Biochemist: The target is A-type ATP synthase subunit F from unclassified Candidatus Micrarchaeota, possibly just one domain of it: MSKIAVIGDGETTLGFGLAGVRLCVSCDETNANEKVRELLANDEVGLVIMSQDALKWLSHKVRKQVDASVKPVVITIPGRTARESAGSAQLGRMIKRAIGVDLTKG

The starting design is a 67-residue minibinder: MSKEELEEIMRAALEALVRKKLPRIREEAKSDEEYRRGLREFVRDLREKVEEFERMLERFEERARRQ

Backbone model:
Amino acid sequence: MSKIAVIGDGETTLGFGLAGVRLCVSCDETNANEKVRELLANDEVGLVIMSQDALKWLSHKVRKQVDASVKPVVITIPGRTARESAGSAQLGRMIKRAIGVDLTKG
Amino acid sequence: MSKEELEEIMRAALEALVRKKLPRIREEAKSDEEYRRGLREFVRDLREKVEEFERMLERFEERARRQ
Repeated sequence: MSKIAVIGDGETTLGFGLAGVRLCVSCDETNANEKVRELLANDEVGLVIMSQDALKWLSHKVRKQVDASVKPVVITIPGRTARESAGSAQLGRMIKRAIGVDLTKG
Repeated sequence: MSKEELEEIMRAALEALVRKKLPRIREEAKSDEEYRRGLREFVRDLREKVEEFERMLERFEERARRQ
């Protein structure tokens, strides 16, 4: 049995906390690397939902750890400032389903 | 955060769990029995996450109805 955690800016963690997520971690540019590494080391966590702002604050080393992680599996939600620059097929599918437009097919 | 955005995040999370974990269960199993056991455990974990996501959606819908 594994838990869901959320890490991100205060607005993101507030929203998921109201939706009932027990493990919400707020971070900023000064502590994001530490907070993310703590979540990756938490054996009880199987899924991490990460805001784009949190992703941006990570060092290259920690970001590679996030990308490679299988327990927990880490997904990133789109941020308003990085949506198009992310460019991944997964982000495009998330946006397509949210607003009904397929950015990868037109 | 909209309801539709939460639904998409949930779908992306479930897809990522399947995509990343399922090959590892197959790759690491040393017998058919070990594979089936690992698969059952994964399916149970996945069901629990779906249930948790459904509760999140219910809480979101309750907030929307109070308008």

How does it sit?

Structural biologist: It lays two helices against a largely hydrophobic surface. On the first, binder Ile9 meets target Phe16, Ile49 and Ile77, while binder Leu17, Lys20, Lys21 and Arg24 cover the area around target Val70 and Val73. On the second, binder Phe53 rests on the target's strands, Met56 lies further along, and Asp45, Glu48, Lys49 and Glu52 line the target's N-terminal segment. All structures and binding effects here are computed predictions, with no experimental measurements behind them.

Biochemist: Taking that as the reference, the best design so far, what does Met56Pro do in the binder's second helix?

Structural biologist: It is predicted to be very harmful. Methionine lies against target Ala19 and Val21, but with proline no reliable binding arrangement emerges. Proline lacks a backbone amide hydrogen, so it probably disrupts the helix as well as removing those contacts.

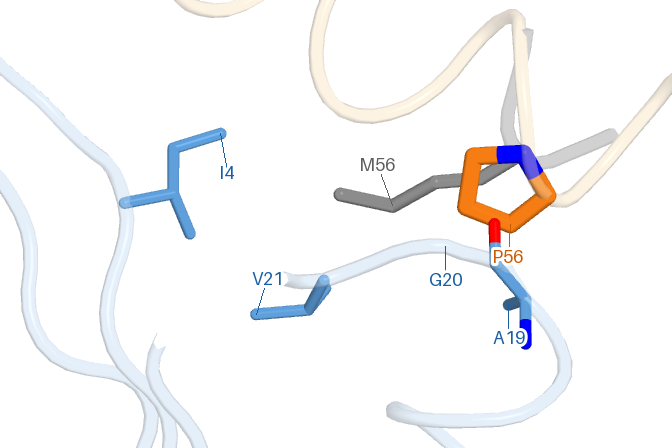
Met56Pro overlaid on the reference pose near target Ala19 and Val21, with the old side chain gray, the new one orange and target residues blue. In every panel, a dashed line is a polar contact in that particular model; the description keeps to bonds found in a majority of the models.

Biochemist: And Lys21Leu, in the first helix?

Structural biologist: The prediction is that it is harmful. Leucine still touches target Val70 and Val73, but the binder shifts. Its Leu14 reaches target Ile95, and its Asp45 loses a hydrogen bond to target Ser2. Lysine may suit this spot because its flexible stem can cover the valines while its charge stays in water.

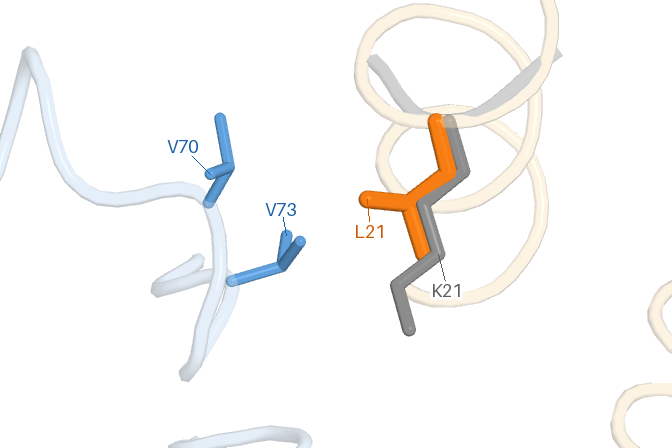
Lys21Leu beside target Val70 and Val73, with the old binder overlaid on the new pose.

Biochemist: What about Arg55Asn, in the second helix?

Structural biologist: That is predicted to be harmless, with no real gain. Neither side chain makes lasting contact with the target, which probably explains the indifference. The reference keeps arginine.

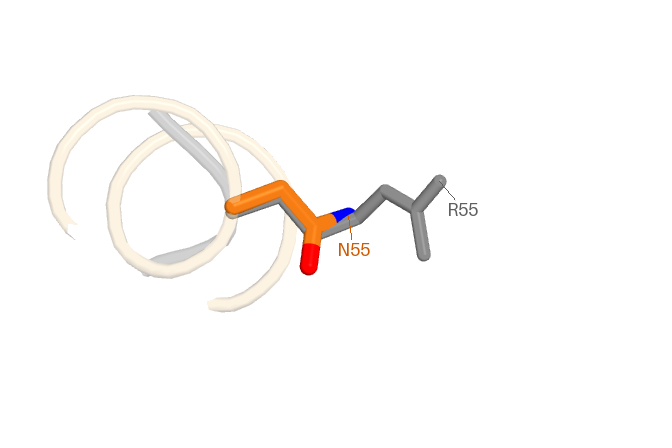
Arg55Asn with the old binder overlaid on the new pose and no target residue near enough to draw.

Biochemist: How does Phe53Ile fare, on the same helix?

Structural biologist: It is predicted to be severely harmful. The phenylalanine ring spans target Ile4, Leu47 and Ile49, whereas the isoleucine design finds no convincing placement. Being hydrophobic is apparently not enough, and this patch seems to need the ring's breadth and reach.

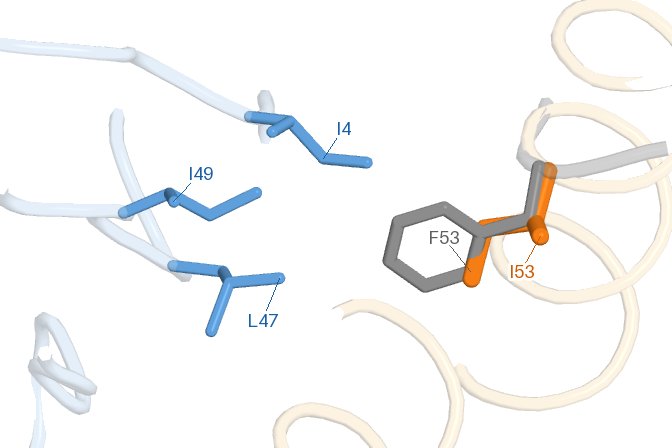
Phe53Ile overlaid on the reference pose among target Ile4, Leu47 and Ile49.

Biochemist: What happens with Ile9Met, in the first helix?

Structural biologist: This change is predicted to be very harmful. Isoleucine nestles against target Phe16, Ile49 and Ile77, and with methionine the complex can't be modelled confidently. A compact, branched side chain may fit there in a way that a longer, more flexible one cannot.

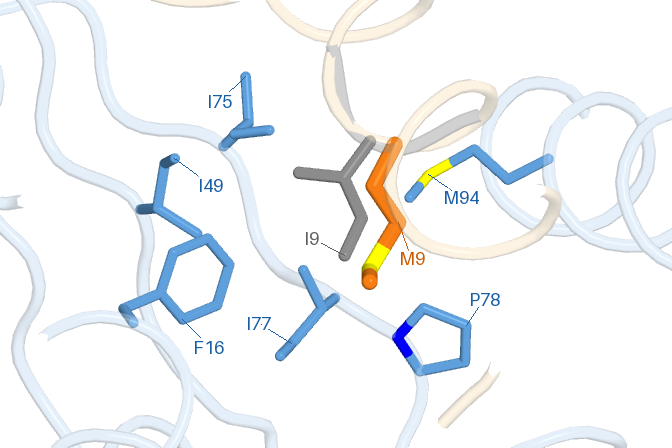
Ile9Met overlaid on the reference pose near target Phe16, Ile49 and Ile77.

Biochemist: And Arg19Lys, further along that helix?

Structural biologist: Harmless, by the prediction, and essentially level with the reference. Arginine has no persistent partner, while lysine touches target Met94. Elsewhere, binder Arg59 loses target Gly20. The charge is preserved and the small differences may cancel, so arginine stays.

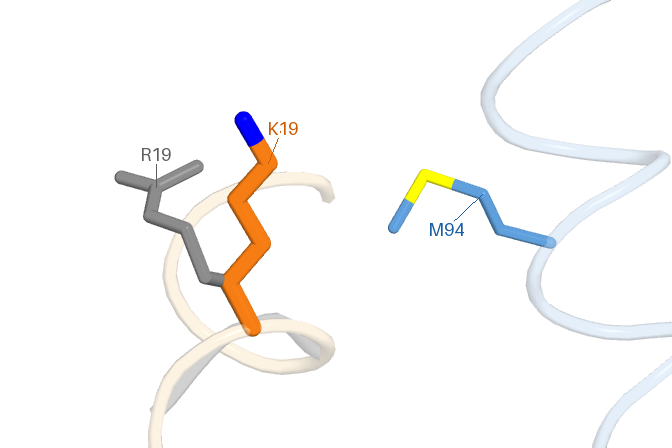
Arg19Lys near target Met94, with the old binder overlaid on the new pose.

Biochemist: What does Lys49Leu do in the binder's second helix?

Structural biologist: It is predicted to be harmful. Lysine hydrogen-bonds to target Ser2, including its backbone, and leans on target Ile4 and Leu47. Leucine keeps only Ile4, the binder moves, and its Asp45 also loses its bond to Ser2. Leucine seems to offer little in return for those losses.

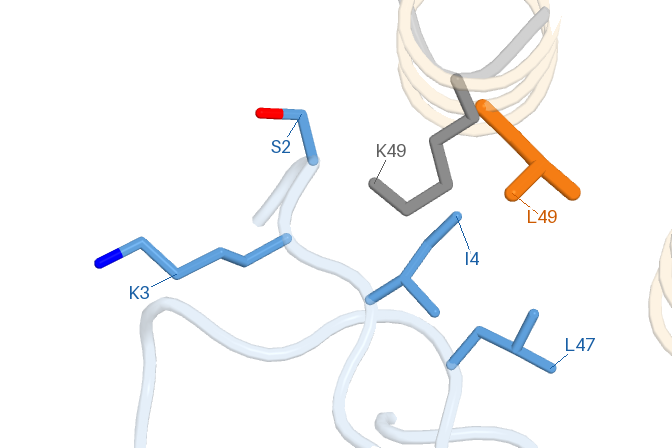
Lys49Leu beside target Ser2, Ile4 and Leu47.

Biochemist: And Lys49Ile?

Structural biologist: This one is predicted to be helpful, and it becomes the reference. Isoleucine gives up the same hydrogen bonds, as does binder Asp45, but it holds target Ile4 and Leu47 and adds Gly46. The binder resettles, bringing its Glu5 and Glu8 against target Leu91 and its Ala12 against target Ile95. Binder Ile9 loses target Ile49, and binder Lys21 loses target Val73. Given the contrast with leucine, shape probably matters: branching close to the backbone may suit this strand surface.

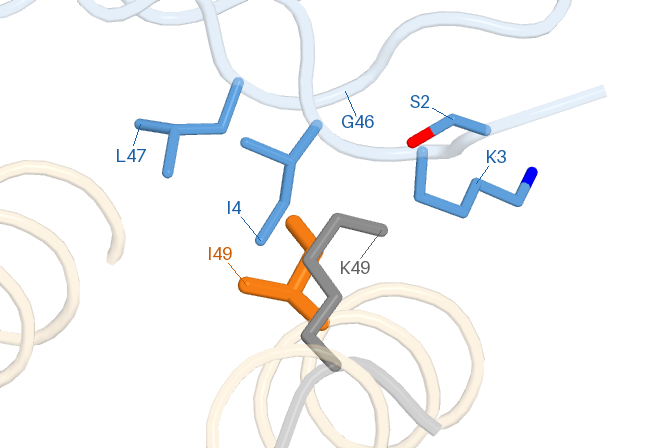
Lys49Ile beside target Ser2, Ile4, Gly46 and Leu47.

Biochemist: With isoleucine carried forward, what about Glu52Gln, a turn along the helix?

Structural biologist: The prediction makes it helpful, so it joins the reference. In the resettled pose, glutamate hydrogen-bonds to target Ser2 and the backbone of Lys3 and Ile4. Glutamine bonds to the backbone of Ser2 and Ile4 and still lies against Lys3 and Ile4. Its neutral amide can both donate and accept hydrogen bonds, which plausibly suits an exposed strand edge.

Binder Glu48 trades contact with target Lys3 for a bond to the Ser2 backbone, binder Asp45 touches Ser2, and binder Lys21 regains target Val73. Meanwhile, binder Ile9 and Arg19 lose target Phe16 and Leu103, respectively.

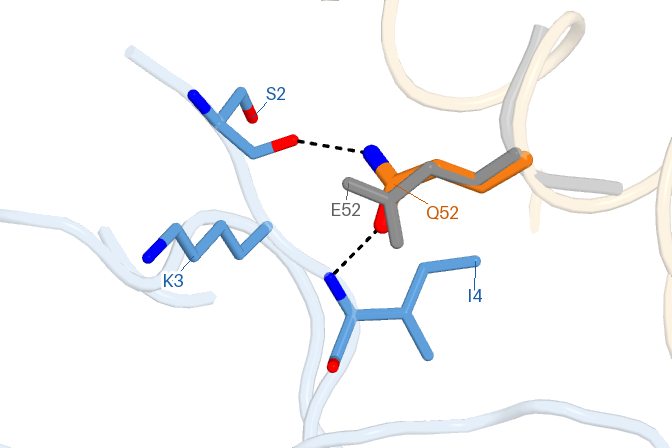
Glu52Gln alongside target Ser2, Lys3 and Ile4.

Biochemist: How does Ala12Ile compare, in the first helix?

Structural biologist: It is predicted to be harmless but no improvement. Alanine already touches target Ile95. Isoleucine adds target Lys96, while binder Arg59 loses target Ala19. There seems to be room for bulk without any reward for it, and alanine remains.

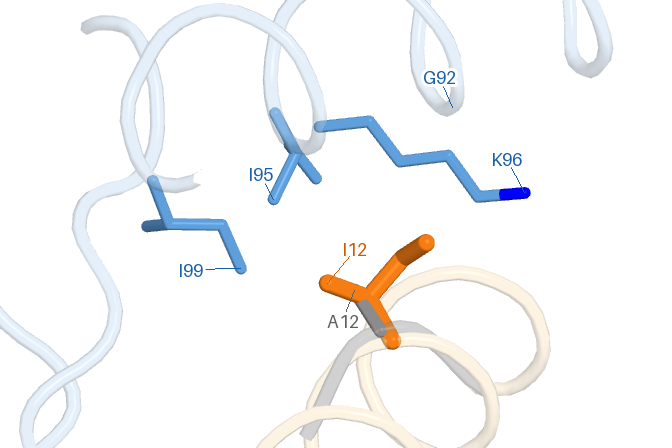
Ala12Ile near target Ile95 and Lys96.

Biochemist: What about Ile49Val in the binder?

Structural biologist: The predicted effect is neutral, and isoleucine stays. Of target Ser2, Ile4 and Leu47, valine retains only Ile4. So does leucine in the earlier design, which fares worse than lysine, so contacts alone don't explain this. Valine does share isoleucine's branching near the backbone, which supports the idea that shape matters.

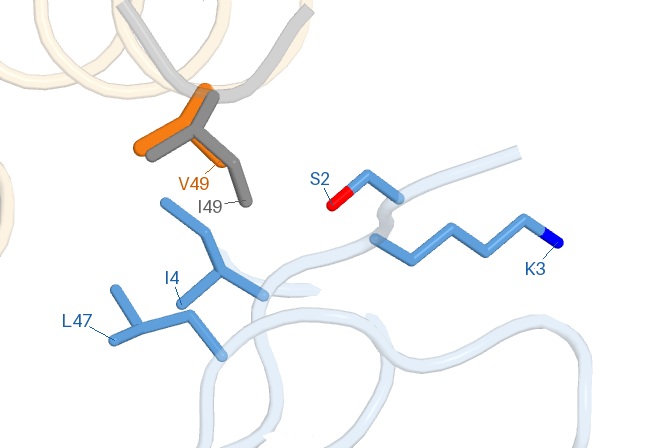
Ile49Val beside target Ser2, Ile4 and Leu47.

Biochemist: And its neighbour, Glu48Gln?

Structural biologist: That change is predicted to be harmless, with no advantage, and isn't kept. Both side chains touch target Met1 and hydrogen-bond to the Ser2 backbone, so the charge appears dispensable. A salt bridge also forms between binder Glu15 and target Lys96, without evident benefit.

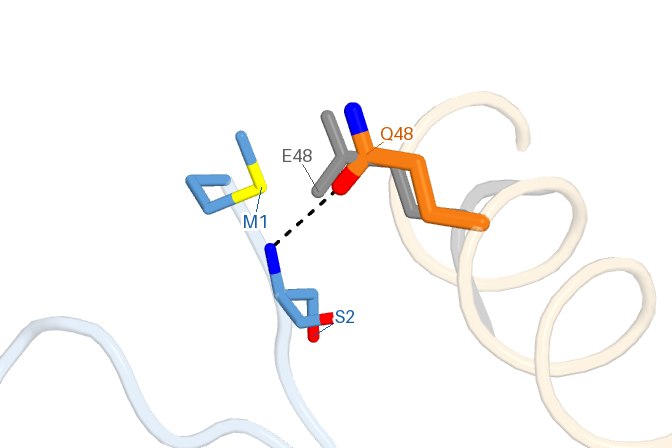
Glu48Gln beside target Met1 and Ser2.

Biochemist: What does Lys21Leu do in the current reference?

Structural biologist: Here too it is predicted to be harmful. Leucine keeps target Val70 but loses Val73, and binder Ile49 slips off target Ser2. The salt bridge from binder Glu15 to target Lys96 appears but doesn't make up the difference. Since the earlier leucine design keeps both valines and also suffers, losing Val73 can't be the whole explanation.

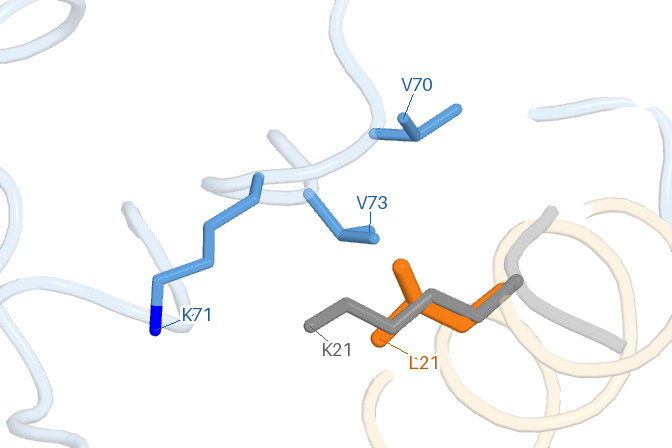
Lys21Leu near target Val70, Lys71 and Val73.

Biochemist: What about Asp45Ser, in the second helix?

Structural biologist: It comes out harmless in the prediction, about equal to the reference. Aspartate rests against target Ser2, and the shorter serine only grazes it. That contact probably contributes little, though aspartate is retained.

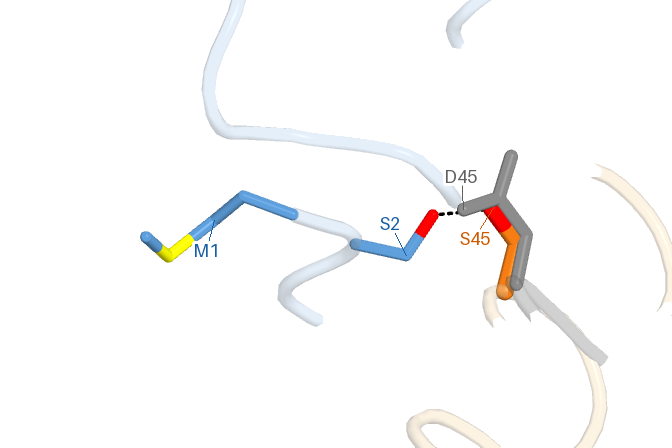
Asp45Ser near target Met1 and Ser2.

Biochemist: And Glu15Met, in the first helix?

Structural biologist: The change is predicted to make no real difference. Both residues merely brush target Lys96, so the position seems too peripheral for charge or hydrophobicity to count much. Glutamate stays.

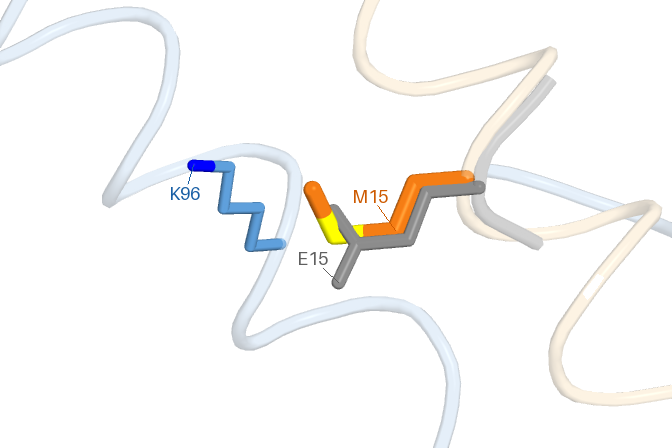
Glu15Met near target Lys96.

Biochemist: How does Ile9Gln fare?

Structural biologist: It is predicted to be strongly harmful. Isoleucine now rests on target Ile77 alone, yet replacing it leaves no dependable model of the complex. A polar amide is probably unwelcome in these hydrophobic surroundings, and like methionine, glutamine lacks isoleucine's compact shape.

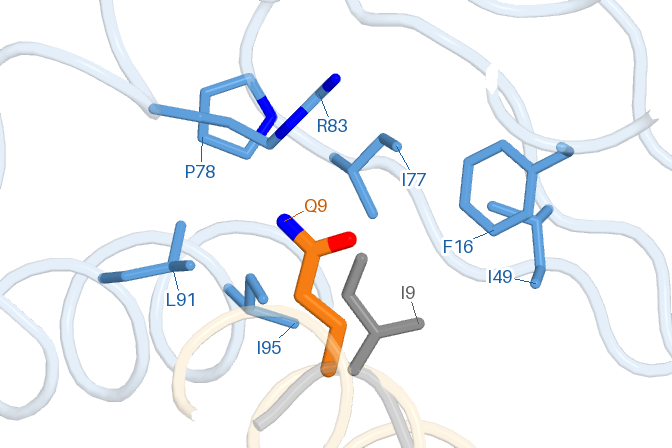
Ile9Gln overlaid on the reference pose near target Phe16, Ile77 and Leu91.

Biochemist: What about Leu17Met, on the same helix?

Structural biologist: That is predicted to be harmless, though no better, so leucine remains. Both side chains lie against target Val73, suggesting that either medium-sized hydrophobic group can do the job.

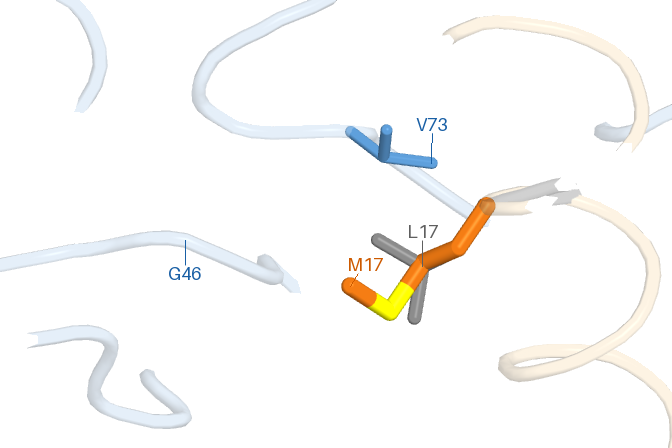
Leu17Met near target Gly46 and Val73.

Biochemist: Which design is best overall?

Structural biologist: The one carrying Lys49Ile and Glu52Gln. Its predicted binding is far better than the starting design's, and its interface is modelled with confidence. Its sequence is: MSKEELEEIMRAALEALVRKKLPRIREEAKSDEEYRRGLREFVRDLREIVEQFERMLERFEERARRQ

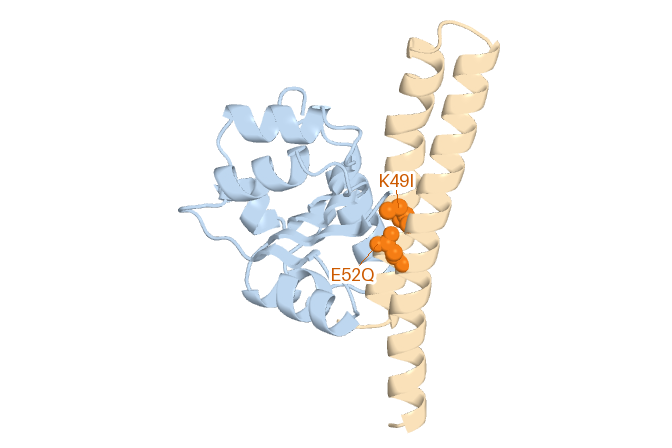
The whole final complex, with the target pale blue, the binder pale orange and the changed side chains, Lys49Ile and Glu52Gln, as orange spheres.

Biochemist: So what does this target want from a binder?

Structural biologist: The predictions favor precisely shaped hydrophobic anchors on both helices. Binder position 9 wants isoleucine against target Ile77, and position 53 wants phenylalanine across target Ile4, Leu47 and Ile49. Binder position 49 does best with isoleucine or valine against target Ile4. Beside these, glutamine is favored at binder position 52, where it hydrogen-bonds to the target's N-terminal backbone.

At the edges, the predictions favor lysine at binder position 21 over target Val70 and Val73, with leucine or methionine at 17. Binder Met56 covers target Ala19 and Val21, although only proline is compared with it. Binder positions 12, 15, 19, 45, 48 and 55 accept the changes tried without gaining from them.

The predictions argue against proline at binder position 56, isoleucine at 53, methionine or glutamine at 9, and leucine at 21 or 49. On this surface, side-chain shape appears to matter more than added hydrophobicity.